# Mutational analysis of a nanobody designed against an AraC family regulator

The starting design was a nanobody (VHH) set against a mostly helical surface of an AraC family transcriptional regulator from an unclassified Limnohabitans. All structures and effects described here were computed, and none was measured.

Target sequence, possibly a single domain: MTAVQSLLDRVRLNEKQQLDELCQWLLEHLHDRIGWGVLVQRSKMSNEELHRVFMLHHNMSPMQWISLQREHLVKSMSSNKVISIDSRSHHG

Starting nanobody: QVQLVESGGGLVQPGGRLRLSCAASGFPVIPYAMQWYRQSPGTERELVAAIRTYTGRTDYGDSVKGRFTISRDNAKTTVYLEMNSLKPEDTATYYCSARVAGGRYWGRGTQVTVSS

Predicted complex (target, then binder):
Amino acid sequence: MTAVQSLLDRVRLNEKQQLDELCQWLLEHLHDRIGWGVLVQRSKMSNEELHRVFMLHHNMSPMQWISLQREHLVKSMSSNKVISIDSRSHHG
Amino acid sequence: QVQLVESGGGLVQPGGRLRLSCAASGFPVIPYAMQWYRQSPGTERELVAAIRTYTGRTDYGDSVKGRFTISRDNAKTTVYLEMNSLKPEDTATYYCSARVAGGRYWGRGTQVTVSS
Repeated sequence: MTAVQSLLDRVRLNEKQQLDELCQWLLEHLHDRIGWGVLVQRSKMSNEELHRVFMLHHNMSPMQWISLQREHLVKSMSSNKVISIDSRSHHG
Repeated sequence: QVQLVESGGGLVQPGGRLRLSCAASGFPVIPYAMQWYRQSPGTERELVAAIRTYTGRTDYGDSVKGRFTISRDNAKTTVYLEMNSLKPEDTATYYCSARVAGGRYWGRGTQVTVSS
């Protein structure tokens, strides 16, 4: 494996790690206002780079992905199933 | 319907091991973390282990670190707790929990008893 190929492999690994960090943050903050400025800031990627990486791994844009997760969250709450939120456990 | 179903609890001797499973189903939204909690009579529930959905980062309670391991399958529908070097103080009801943006889901629990 050449030094150039090793560097490229590390770039791709870092890119996937950055995406995973962003997606982790997004899932925790779905109720927040999220625009492209926030996405660029949190991901450390340009708009174009982030769009490309999101399409590669999720087959949709970041904003489409967020909208889908929010739709699923609303469905989850509307079913009104036993969501036992223990106030002490909720914060712990 | 959202369900968390724990299994794998039981009676085991000190020094033994158990593997707990938590099967998650009916989640339309991706939980951002899956967790194991435990509770002994007369105490509050305490965090045992947690795993974050996308990053895979794990956290452990101090009393179980090095002895317990949280993991999940690739489909992210089942979460495991591998429990080694079990001690009487690990005796508790173990609960699976799923964290979502708007709240938290709990399973019904599975009993683990460590006794000679």

Residues are numbered sequentially along each chain, not by an antibody scheme. The nanobody's CDR2 lay along the target helix bearing Gln24, Leu27 and Glu28. CDR1 bridged that helix and the one bearing target His72 and Leu73, while CDR3 reached target Leu30 and Ser76. Mutations are always in the nanobody, and each variant was compared with its parent, the best design up to that point.

## 1. G103F

Gly103 in CDR3 only grazed target Ile85. With phenylalanine there, predicted affinity fell sharply. No reliable pose emerged, perhaps because this version of the loop could not accommodate a large ring.

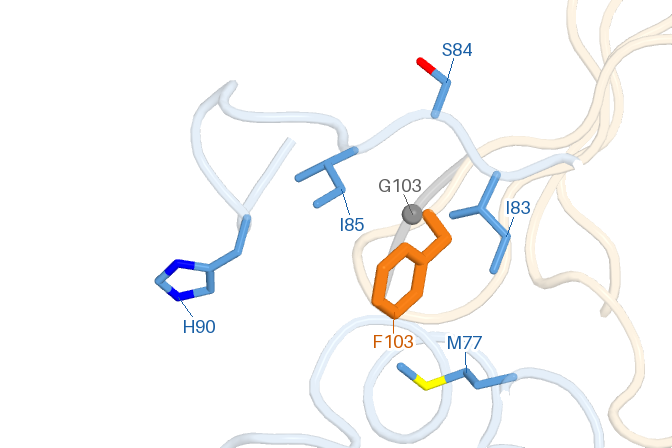
G103F near target Met77 and Ile85, with the old side chain in gray, the new one in orange and target residues in blue. Here and below, any dashes link polar atoms that lie close in one sampled model; the description keeps to bonds found in a majority of the models.

## 2. P28Q, V29F and R57S

In CDR1, Pro28 packed against target His72 and Ser76 and made a backbone hydrogen bond to His72, while Val29 touched target His72 and Leu73. Arg57 in CDR2 formed a salt bridge with target Glu21. Together, the mutations were expected to hurt badly. The binding mode became uncertain, and no single change could be blamed.

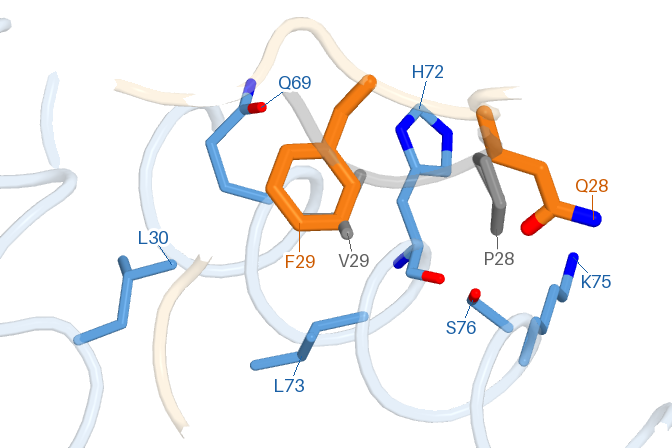
P28Q and V29F beside target His72, Leu73 and Ser76.

## 3. R52D

Arg52 in CDR2 rested on target Gln24 and formed a salt bridge with target Glu28. Aspartate was predicted to diminish binding greatly. No clear pose remained, plausibly because a short acidic side chain could neither cover Gln24 nor pair with Glu28.

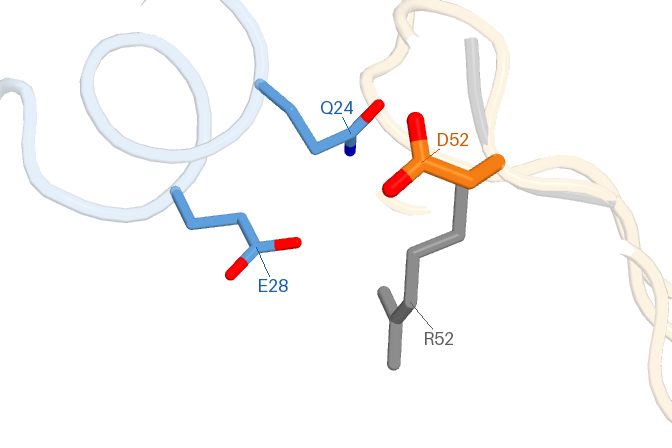
R52D overlaid on the parent's pose, with target Gln24 and Glu28.

## 4. Y32D

Tyr32 in CDR1 lay against target Leu27 and Glu28, and its backbone hydrogen-bonded to target Gln24. Predicted affinity dropped steeply, and the complex was poorly defined. Losing the ring probably removed important packing, and the new negative charge may have repelled Glu28.

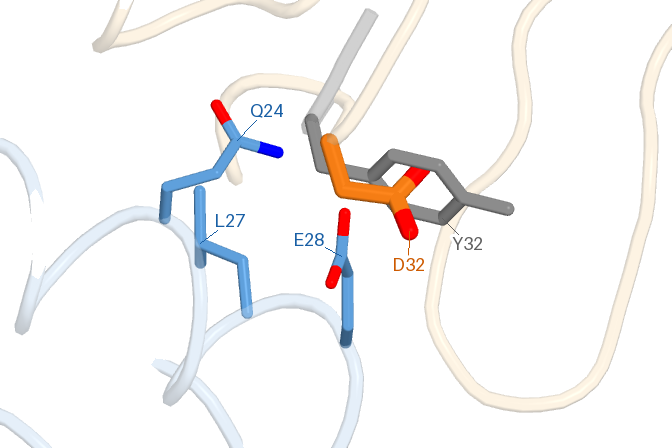
Y32D with target Gln24, Leu27 and Glu28.

## 5. V100A

Val100 in CDR3 made marginal contact with target Leu73. Trimming it to alanine was expected to help, and this variant became the parent.

Ala100 had no persistent target contact, but the nanobody shifted. Its Val29 traded target His72 for Gln69, Ala101 gained packing against target Leu73, and Tyr105 lost a hydrogen bond to target Ser76. The benefit therefore seemed indirect, with the smaller side chain perhaps letting the loops settle differently.

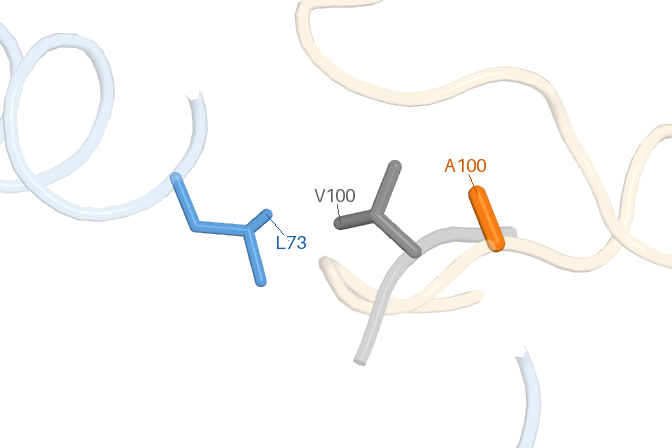
V100A beside target Leu73.

## 6. V29I, Y54F and G103F

Val29 now touched target Leu30, Gln69 and Leu73, while Gly103 had no lasting contact. Tyr54 in CDR2 packed against target Asp20, Cys23, Gln24, Leu27 and Trp65, with a backbone hydrogen bond to Gln24. The combination was predicted to diminish binding severely. It gave no dependable pose from which to separate the effects.

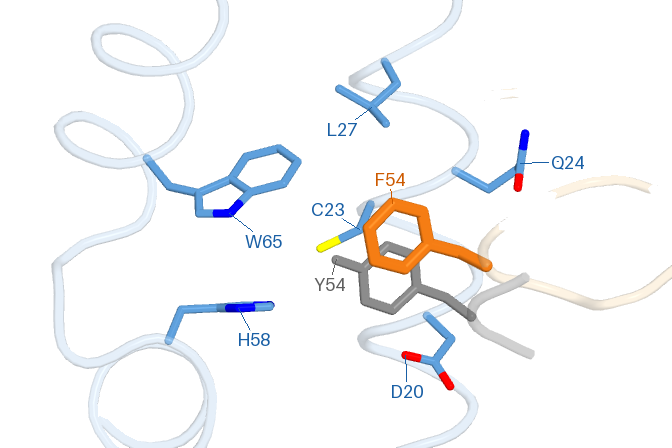
Y54F among target Cys23, Gln24, Leu27 and Trp65.

## 7. Y54F

This mutation removed only the hydroxyl from Tyr54, in its site between target Asp20 and Trp65. Predicted affinity fell a long way.

Phe54 kept the same contacts, yet the pose moved. Nanobody Ile30 left target Leu27, and Thr55 lost its backbone hydrogen bond to target Gln24. The hydroxyl may have helped position the ring, although the contacts did not show how.

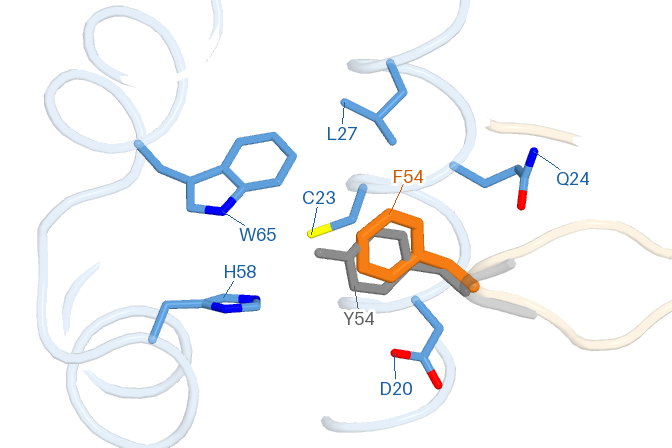
Y54F with target Asp20, Gln24, Leu27 and Trp65.

## 8. G103Q

Gly103, which made no consistent target contact, was replaced by polar glutamine. This was expected to hurt considerably, and the nanobody found no convincing placement. The parent's contacts offered no explanation.

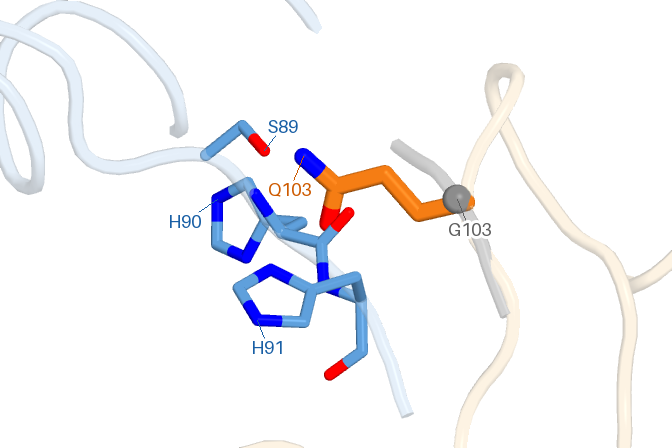
G103Q overlaid on the parent's pose, near target Ser89, His90 and His91.

## 9. V29M, Y54F and G103T

These mutations altered Val29 beside target Leu73, Tyr54 against the target's Gln24 helix, and the unengaged Gly103. Predicted affinity fell heavily, leaving the pose unresolved. Y54F had been damaging alone and may have been sufficient here.

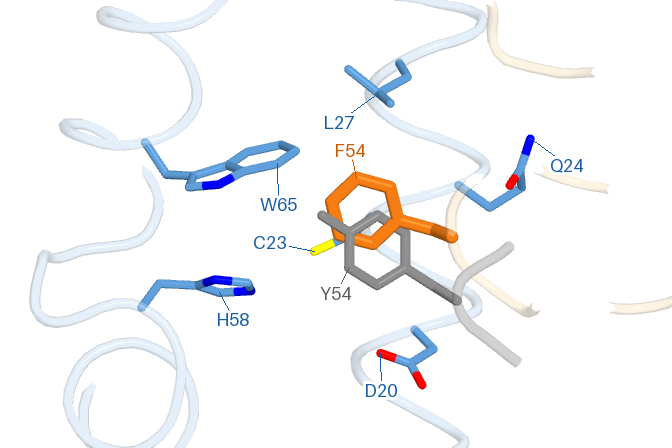
Y54F near target Cys23, Gln24 and Trp65.

## 10. Y32G, R52S and Y105F

Tyr32 covered target Leu27 and Glu28, Arg52 in this parent only packed against target Gln24, and Tyr105 in CDR3 had no stable partner. A large loss of binding was predicted. No firm pose was found, possibly because shrinking residues 32 and 52 stripped packing from the same helix.

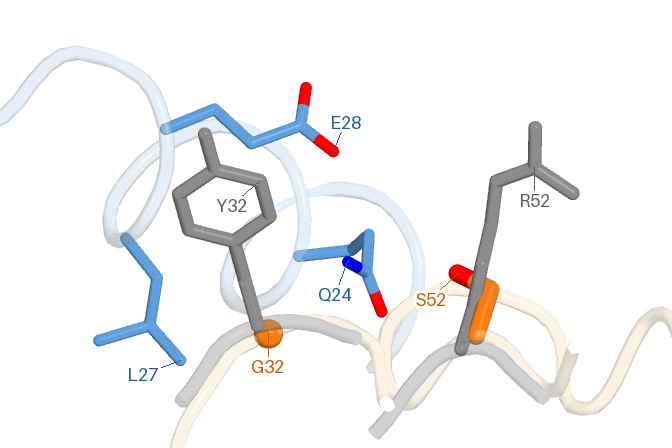
Y32G and R52S overlaid on the parent's pose, with target Gln24, Leu27 and Glu28.

## 11. Y54H

Histidine replaced Tyr54 against target Cys23, Leu27 and Trp65. It was expected to hurt substantially, and the binding mode was unclear. Since phenylalanine had also fared poorly, the site seemed to need tyrosine's full shape and hydroxyl.

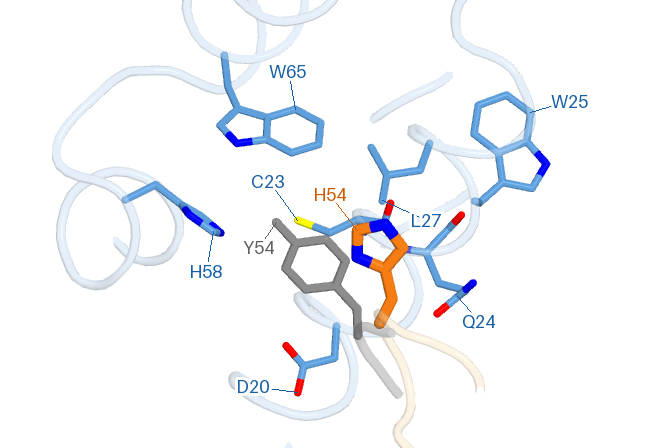
Y54H overlaid on the parent's pose, among target Cys23, Gln24, Leu27 and Trp65.

## 12. R57K

Arg57 formed a salt bridge with target Glu21. With lysine, predicted affinity was essentially unchanged, and the parent was retained. Lys57 kept the bridge, suggesting that either long, positive side chain could serve.

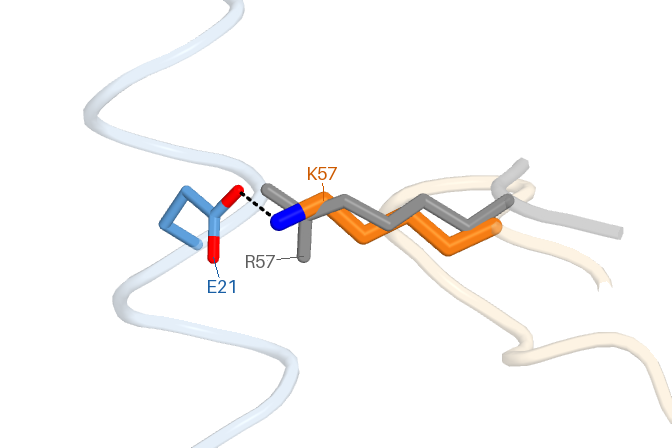
R57K beside target Glu21.

## 13. T53R

Thr53 in CDR2 hydrogen-bonded to target Gln24 through its backbone. Arginine was predicted to diminish binding markedly.

The bond survived, but the nanobody shifted. Its Thr55 lost the backbone bond to target Gln24, Pro28 stopped packing against target His72, and Val29 moved from target Gln69 to His72. The long, charged side chain may have disturbed how CDR2 sat.

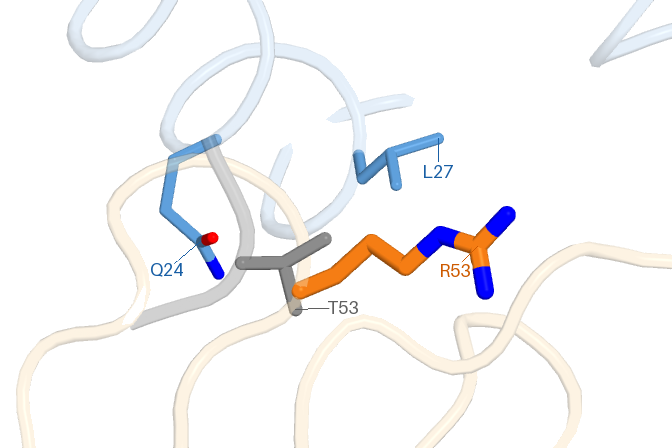
T53R with target Gln24 and Leu27.

## 14. R52G

Glycine removed the Arg52 side chain that lay against target Gln24. Predicted affinity plunged, and no trustworthy pose remained. This parent lacked a steady salt bridge to target Glu28, so arginine probably also mattered for packing or loop support.

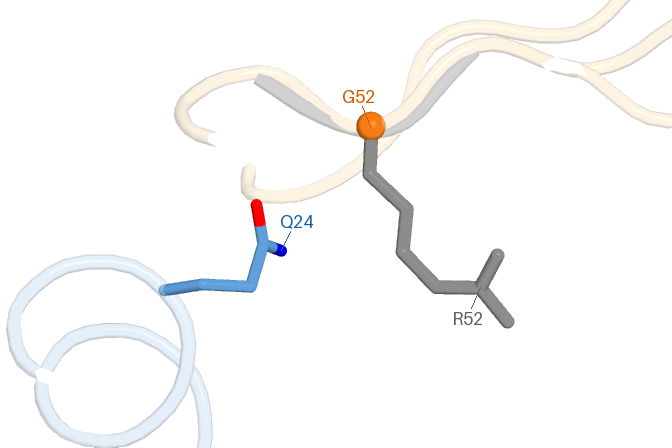
R52G overlaid on the parent's pose, beside target Gln24.

## 15. Y32V, T53V and Y105F

Tyr32 and Thr53 both made backbone hydrogen bonds to target Gln24, whereas Tyr105 had no regular contact. The mutations were expected to do serious harm, and the pose was indeterminate. Losing the Tyr32 ring was a plausible cause, though it was not isolated.

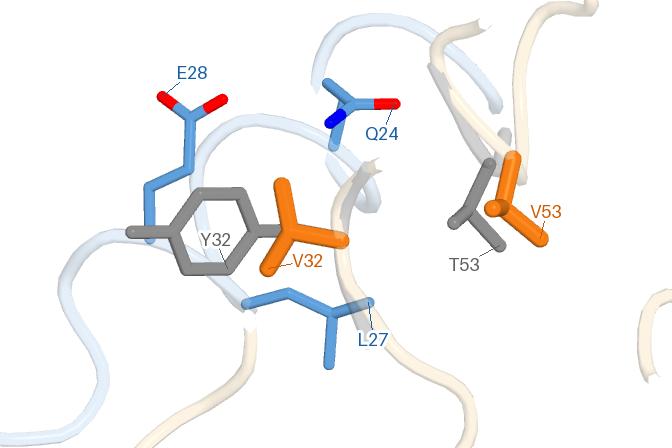
Y32V and T53V overlaid on the parent's pose, with target Gln24, Leu27 and Glu28.

## 16. Y32R, Y54K and G102K

Positive residues replaced Tyr32 and Tyr54, both packed against target Leu27, and Gly102 in CDR3, which had no steady contact. Predicted affinity fell drastically, with no settled pose. Despite the target's nearby acidic residues, charge apparently could not substitute for ring packing.

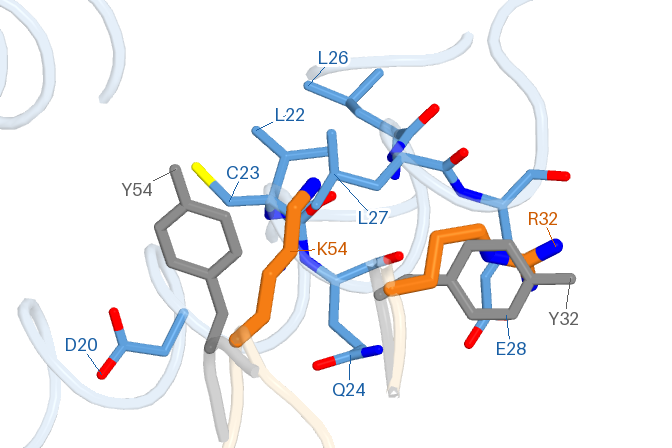
Y32R and Y54K overlaid on the parent's pose, near target Asp20, Leu27 and Glu28.

## 17. P28L, A101V and G103F

Pro28 touched target His72, Leu73 and Ser76, Ala101 touched target Leu73, and Gly103 had no persistent partner. This combination was predicted to boost binding and became the new parent.

The pose shifted, and Val29 left target Gln69. Leu28 kept the backbone bond to target His72 and packed against His72 and Lys75. Val101 met target Glu28 and His31, while Phe103 covered target Leu73 and Met77, a nonpolar patch suited to a ring. No mutation could be credited alone. G103F had hurt in the starting design, so its fit probably depended on the accompanying changes.

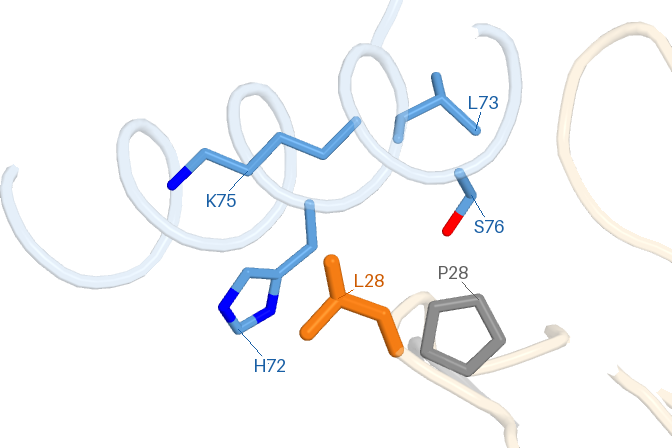
P28L with target His72, Leu73, Lys75 and Ser76.

## 18. Y32R

Tyr32 still packed against target Leu27 and Glu28. Arginine was expected to hurt greatly, and no credible pose resulted. Both charges had now fared badly opposite Glu28, pointing to a need for the ring.

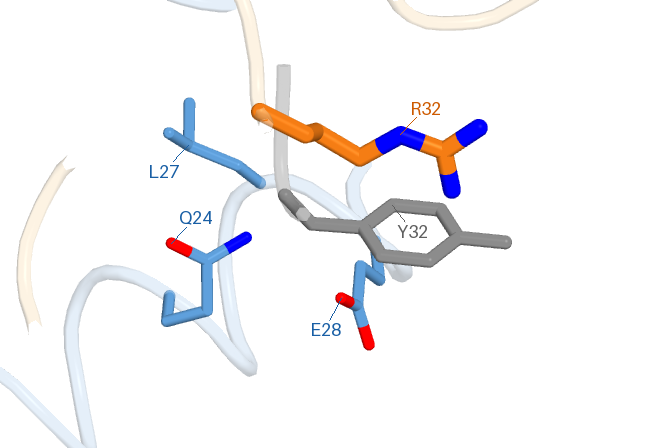
Y32R beside target Gln24, Leu27 and Glu28.

## 19. I30D

Ile30 in CDR1 packed against target Leu27. Predicted affinity fell sharply with aspartate. Asp30 merely brushed target Leu27 and Gln69, probably because a carboxylate suited the nonpolar leucine poorly. A new hydrogen bond from nanobody Gln1 to target Lys81, and Val29 packing against target His72, did not compensate.

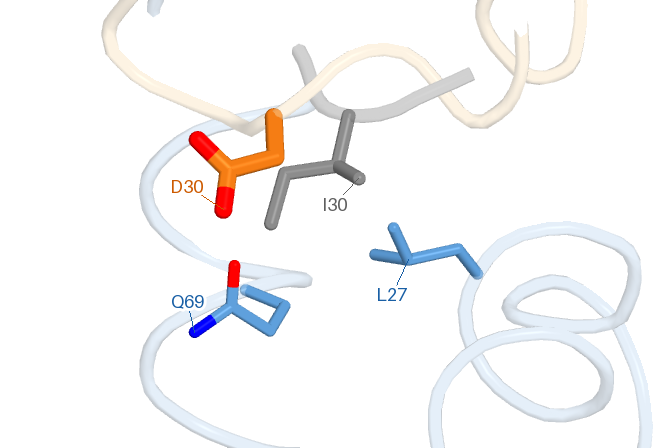
I30D near target Leu27 and Gln69.

## The best design and what the target favors

Variant 17 was the best overall, carrying P28L, V100A, A101V and G103F. Its predicted affinity was far above that of the starting design, and its interface was modelled with confidence.

Final nanobody: QVQLVESGGGLVQPGGRLRLSCAASGFLVIPYAMQWYRQSPGTERELVAAIRTYTGRTDYGDSVKGRFTISRDNAKTTVYLEMNSLKPEDTATYYCSARAVGFRYWGRGTQVTVSS

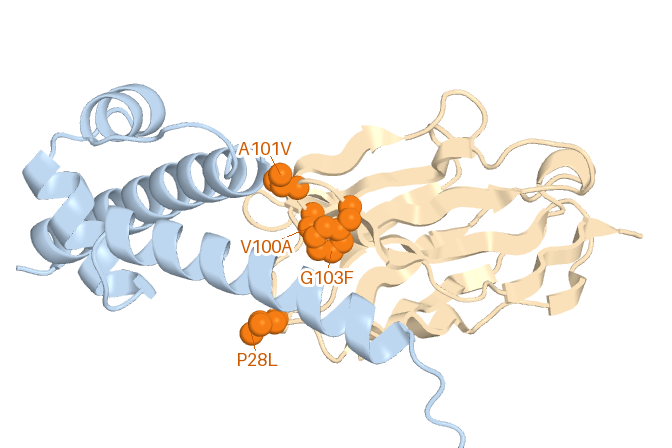
The final complex, with the target in pale blue, the nanobody in pale orange and side chains that differ from the start as orange spheres.

The predictions favored an interface anchored on target Gln24, hydrogen-bonded by the backbones of nanobody Tyr32, Thr53, Tyr54 and Thr55. Around it they favored tyrosine at 32 and 54, nonpolar Ile30 against target Leu27, compact Thr53, and Arg52, which paired with target Glu28 in the final design. Position 57 accepted arginine or lysine.

Elsewhere, the predictions favored a small residue at 100 and the nonpolar combination of Leu28, Val101 and Phe103, which reached target His72, His31 and the Leu73/Met77 patch, respectively. They argued against replacing either anchoring tyrosine, shortening Arg52, placing charge at 30 or 53, or enlarging Gly103 on its own.